# Nanobody mutations at an acylphosphatase interface

Target, bacterial acylphosphatase: MSHQRLTMRISGKVQGVYYRASAAEKAEELGVTGYAKNLPDGRVEVIAEGPQTALASLQRWCNDGPPAADVDRVDATEGPATGEFTGFETR

Starting nanobody (numbered sequentially, not by an antibody scheme): QLQLVESGGGLVQAGGSMRLSCAASGSIIGYIMGWHRQAPGKQRELVAAIIGGATDYDDSVKGRFTISRDNTKNTVYLQMNSLKVEDTAVYYCARLGGRKGGGEMYWGQGTQVTVSS

Backbone model:
């Protein structure tokens, strides 16, 4: 199976609620690489690369987030993986 | 009833270092743990978080603060380096419960950190 790239922008009460750390832990469980980053507009950006099934699981998780989050919307786009990441980090 | 007890705070000069500890009365394995701080007249804000092996930091402390845990001691640490006057606050240890949609927070009583110029 080829690796894919999933780009997500998450809206809602998602900053200051453990979202990035929780996303990183979930990504480690799923074996995907990439990052989670707080955007200046209050959203969280998640870039993830890995097998399609792992990315789908991460995307489902991102709709809920950690218990303290209140996610309004996840805008997602898919594309081919670049292979640029060696792990999953918070930025 | 889970209890979190912070220690290690005090007075430190700007540029200095300090290590905070948070001892939990029960297991912290599998939980999101964090450090928050509240400066006078401000809202409590998340400073650092840890879950499993993953960590995250507020941009204002990234590169200067390090969160870690020792699961065998049920203890979470915050190593604070290159301290600034604006880091002055009461620091609270927290554990996020597993409930969805707004999560239950368990808080310690806080430890004062004062950074003098």

All structures and outcomes described here are model predictions, and none came from an experiment.

## CDR1 and CDR3 near target Tyr18 and Pro67

Round 1 changed binder alanine 94 to tryptophan in CDR3, and the variant ranked far worse than the starting design, the initial reference. Ala94 had only grazed target Tyr18. With tryptophan the model could not place the binder reliably, which suggested too little room for the large ring.

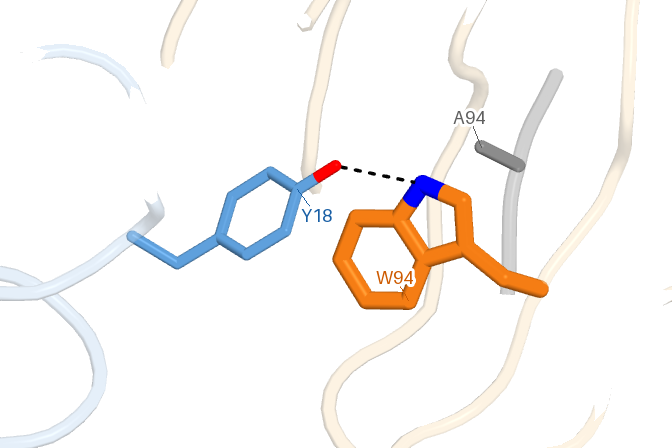
Alanine 94 to tryptophan beside target Tyr18, with the old side chain gray, the new one orange and the target blue. Throughout, dashed lines are the polar contacts of just the one model drawn; some don't hold up in repeat predictions, and the text doesn't count them.

In round 2, glycine 98 to arginine in CDR3 gave a large predicted loss. Gly98 had been in marginal contact with target Pro67, and the variant had no dependable pose. The loop may have needed glycine's small size or flexibility.

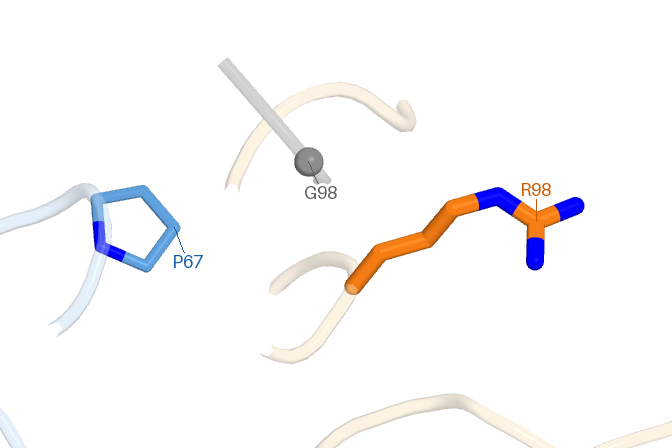
Glycine 98 to arginine, with target Pro67.

Glycine 34 to proline in CDR1 ranked worse in round 3. Gly34 had lain at the edge of target Tyr18. Proline restricts the backbone and removes an amide hydrogen, either of which might explain why the binder's placement became uncertain.

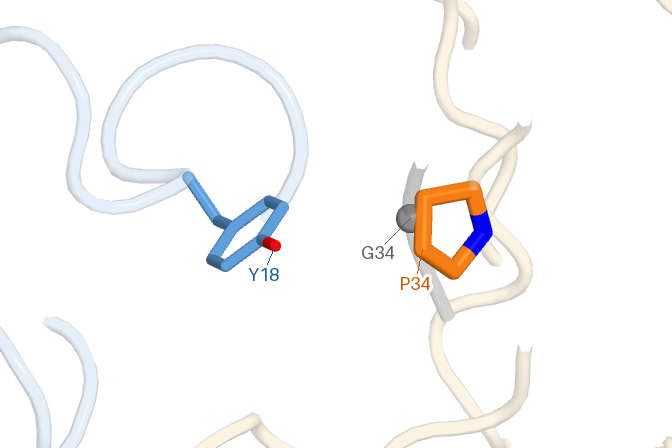
Glycine 34 to proline, with target Tyr18.

Round 4 combined glycine 34 to methionine with glycine 101 to tryptophan in CDR3, making the nanobody far less likely to bind, by the model. Gly101 had formed a backbone-to-backbone hydrogen bond with target Pro67. No convincing complex emerged, and either bulky replacement could have been responsible.

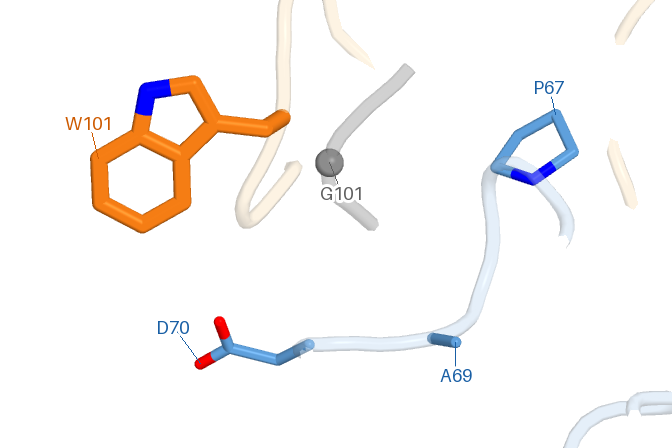
Glycine 101 to tryptophan, with target Pro67, Ala69 and Asp70.

## CDR2 and CDR3 along the target helix

Round 5, tyrosine 57 to phenylalanine in CDR2, left the ranking essentially unchanged, and the reference kept tyrosine. Both residues hydrogen-bonded to target Arg20 through their backbone, so the hydroxyl appeared dispensable.

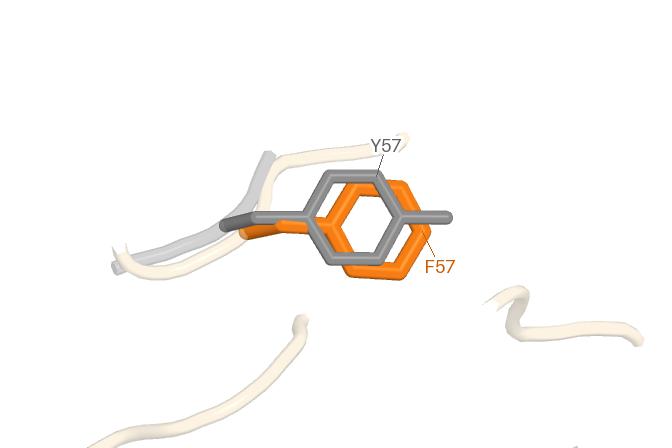
Tyrosine 57 to phenylalanine, with no target residue near enough to draw.

Isoleucine 51 to lysine, also in CDR2, produced a predicted loss in round 6. Ile51 had packed against Ala21 and Glu25 of the target helix. Lysine could in principle pair with that glutamate, but the pose was unreliable, perhaps because a long, charged chain suited this close packing poorly.

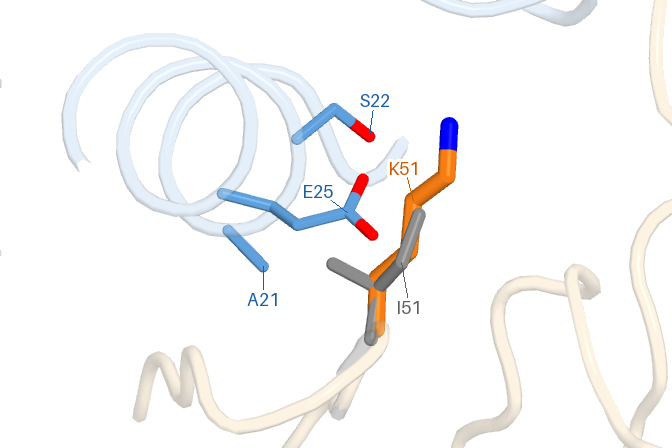
Isoleucine 51 to lysine, with target Ala21, Ser22 and Glu25.

In round 7, lysine 100 to leucine in CDR3 ranked worse. Lys100 had only brushed target Asp64 and Pro67, and the variant could not be placed with confidence. Losing a positive charge near an acidic residue may have mattered, although such faint contacts explained little.

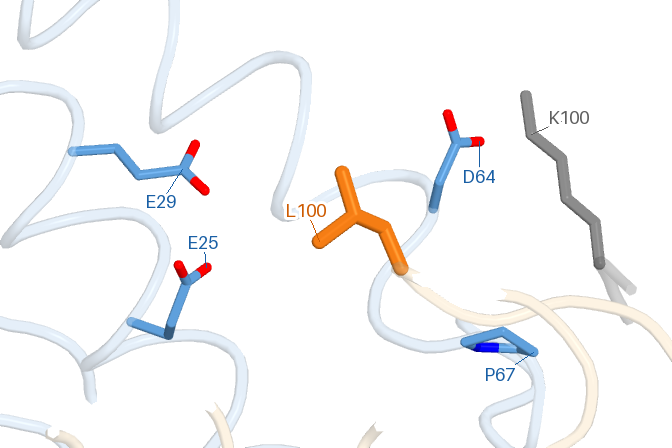
Lysine 100 to leucine, laid onto the reference pose, with target Glu25, Glu29, Asp64 and Pro67.

Round 8 changed isoleucine 51 to leucine, and the model rated the variant less likely to bind. The packing against target Ala21 and Glu25 gave way to an ill-defined complex. Leucine matches isoleucine in size but branches farther from the backbone, so shape seemed to matter beyond hydrophobicity.

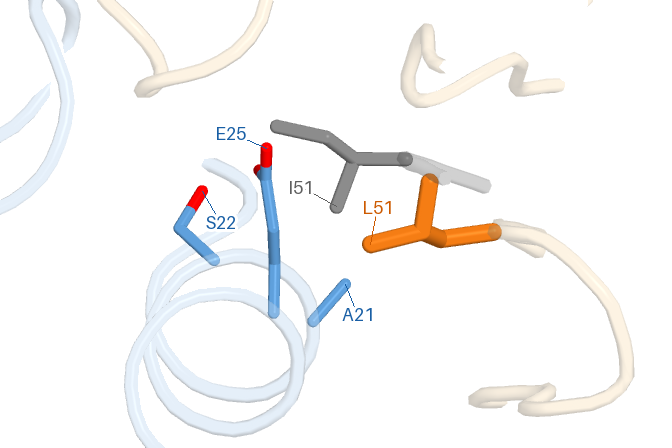
Isoleucine 51 to leucine, with target Ala21, Ser22 and Glu25.

Round 9 changed isoleucine 51 to valine, which ranked far better and became the reference. Val51 kept the packing against target Ala21 and Glu25 and added Ser22. Valine retains the beta branch that leucine and lysine lack but has one carbon fewer than isoleucine, which probably let CDR2 sit more snugly on the helix.

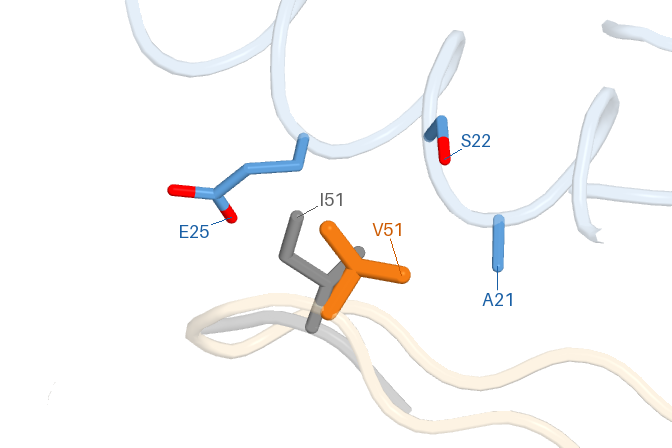
Isoleucine 51 to valine, with target Ala21, Ser22 and Glu25.

Tyrosine 57 to tryptophan brought a large predicted loss in round 10. The backbone hydrogen bond to target Arg20 survived, and binder Asp56 gained one to the backbone of target Ala21. However, binder Val51 lost target Ser22, while target Glu25 lost its packing with binder Ala54 and its hydrogen bond to the backbone of binder Gly53. The larger ring apparently shifted CDR2 on the helix.

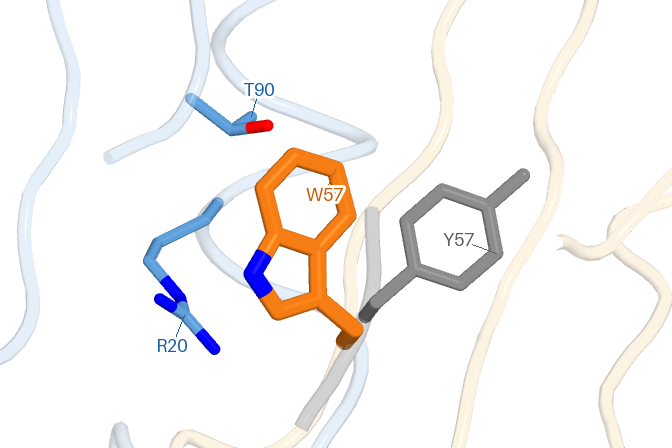
Tyrosine 57 to tryptophan, with target Arg20 and Thr90.

In round 11, aspartate 56 to asparagine in CDR2 ranked far worse. Asp56 had packed against target Arg20, Ala21 and Thr90, forming a salt bridge with Arg20 and a hydrogen bond to Thr90. The similarly sized but neutral asparagine yielded no trustworthy pose, pointing to a need for the negative charge.

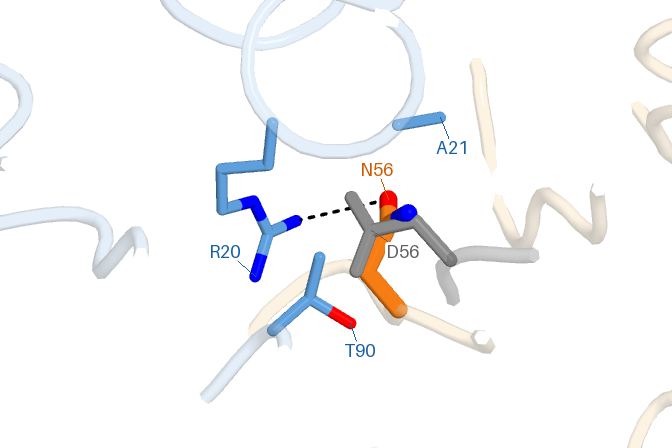
Aspartate 56 to asparagine, with target Arg20, Ala21 and Thr90.

## The CDRs around target Tyr18, Arg20 and Pro67

Glycine 34 to tyrosine, in round 12, made binding far less likely by the model. Glycine's light contact with target Tyr18 was replaced by an uncertain arrangement. Together with the proline result, this suggested that the position had little room for a side chain.

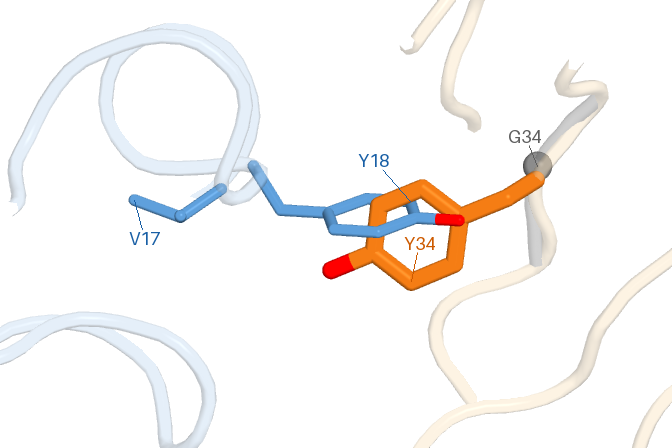
Glycine 34 to tyrosine, laid onto the reference pose, with target Val17 and Tyr18.

Round 13 paired valine 51 to leucine with glycine 101 to methionine, for a large predicted loss. In the reference, Val51 rested on the target helix and Gly101 only skimmed target Pro67. The variant had no reliable placement. Leucine had been unfavorable alone, but methionine's share could not be separated.

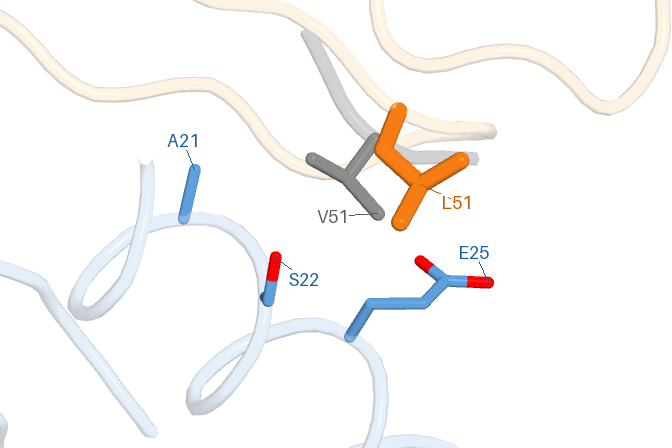
Valine 51 to leucine, with target Ala21, Ser22 and Glu25.

Two CDR1 mutations, isoleucine 32 to aspartate and glycine 34 to tryptophan, together ranked far worse in round 14. Ile32 had packed against target Tyr18, and the model no longer settled on a pose. A charge at this hydrophobic contact, crowding at position 34, or both could have been the cause.

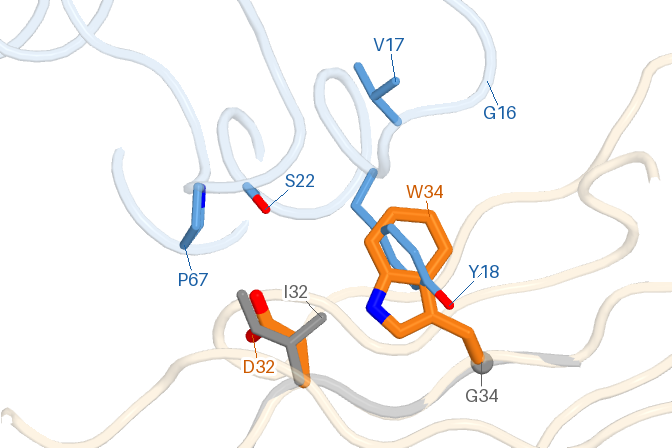
Isoleucine 32 to aspartate and glycine 34 to tryptophan, laid onto the reference pose, with target Gly16, Val17, Tyr18, Ser22 and Pro67.

In round 15, threonine 55 to tyrosine in CDR2 gave a predicted loss. Thr55 had made only slight contact with target Ala21 and Thr90 in the reference, whereas Tyr55 hydrogen-bonded to Thr90 through its backbone. The contacts did not explain the result.

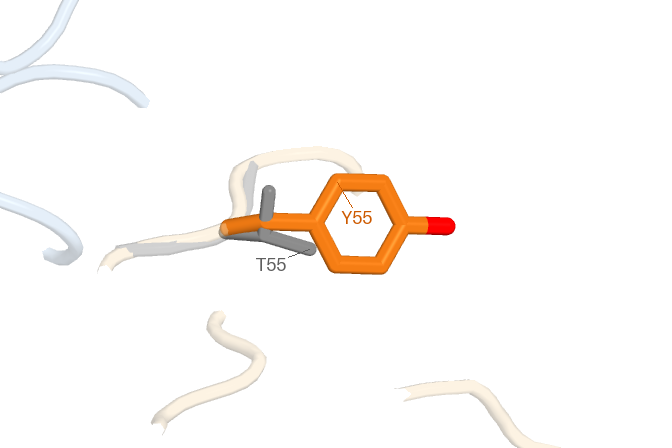
Threonine 55 to tyrosine, with no target residue near enough to draw.

Round 16 combined glycine 34 to leucine with tyrosine 57 to leucine and ranked far worse. Gly34 had bordered target Tyr18, and the Tyr57 backbone had bonded to target Arg20. The resulting complex was too uncertain to interpret, and neither mutation was tested alone.

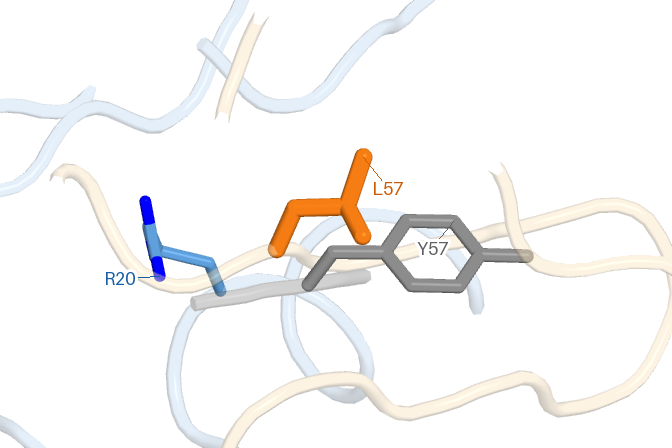
Tyrosine 57 to leucine, with target Arg20.

Glycine 101 to serine gave a predicted gain in round 17 and joined Val51 in the reference. Gly101 had lightly touched target Pro67, while Ser101 made no persistent target contact. Binder Arg99, however, gained a hydrogen bond to the backbone of target Gly65, so serine may have acted indirectly by shaping CDR3.

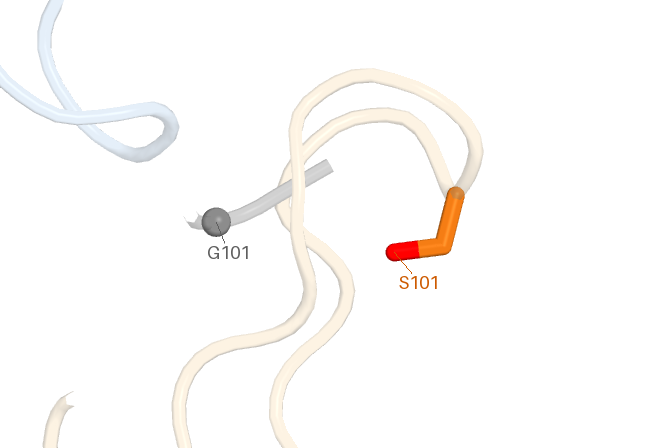
Glycine 101 to serine, with the old binder laid onto the new pose and no target residue near enough to draw.

Round 18 combined aspartate 56 to glutamate with leucine 96 to alanine in CDR3. The variant was more likely to bind, by the model, and both mutations were kept. Glu56 preserved the salt bridge with target Arg20 and the existing packing, and also reached target Tyr18. It exchanged the hydrogen bond to target Thr90 for bonds to the backbone of Arg20 and Ala21. Ala96 still packed against target Tyr18 but gave up Pro67 and Ala68, and binder Arg99 lost its bond to target Gly65. Glutamate's longer reach may have helped, but neither mutation could be credited alone.

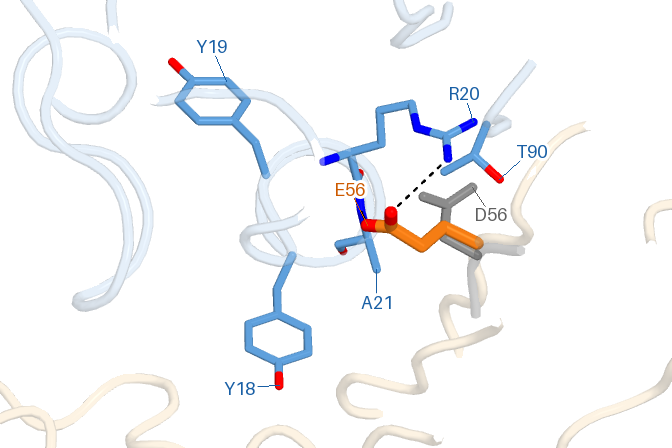
Aspartate 56 to glutamate, with target Tyr18, Tyr19, Arg20, Ala21 and Thr90.

## The interface as a whole

The best design carried Val51, Glu56, Ala96 and Ser101. It ranked far better than the start, and its interface was predicted with confidence.

Final nanobody: QLQLVESGGGLVQAGGSMRLSCAASGSIIGYIMGWHRQAPGKQRELVAAIVGGATEYDDSVKGRFTISRDNTKNTVYLQMNSLKVEDTAVYYCARAGGRKSGGEMYWGQGTQVTVSS

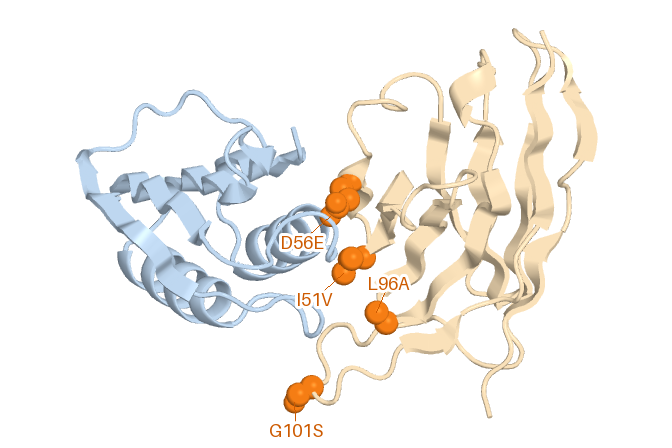
The final complex, with the target pale blue, the binder pale orange and side chains that differ from the start as orange spheres.

The predictions favored a largely hydrophobic surround for target Tyr18, built from binder Ile32, Leu46, Ala49, Ala96 and Met105, with His36 adding packing and a hydrogen bond. Along the target helix, they favored a small beta-branched residue at binder position 51 and an acidic one at 56, facing target Arg20. Binder Ala54 also packed on this helix, Arg99 formed salt bridges with target Glu25 and Glu29, and the backbones of binder Thr55 and Tyr57 bonded to target Thr90 and Arg20, respectively. Tyrosine or phenylalanine suited binder position 57, and serine was preferred to glycine at 101.

In the binder, the predictions disfavored neutralizing position 56, placing leucine or lysine at 51, replacing Gly34, and exchanging Lys100 for leucine. Added bulk at positions 55, 57, 94 and 98 also ranked worse. Overall, they favored compact side chains that fit closely around the target's Tyr18 and helix, with a negative charge facing its Arg20.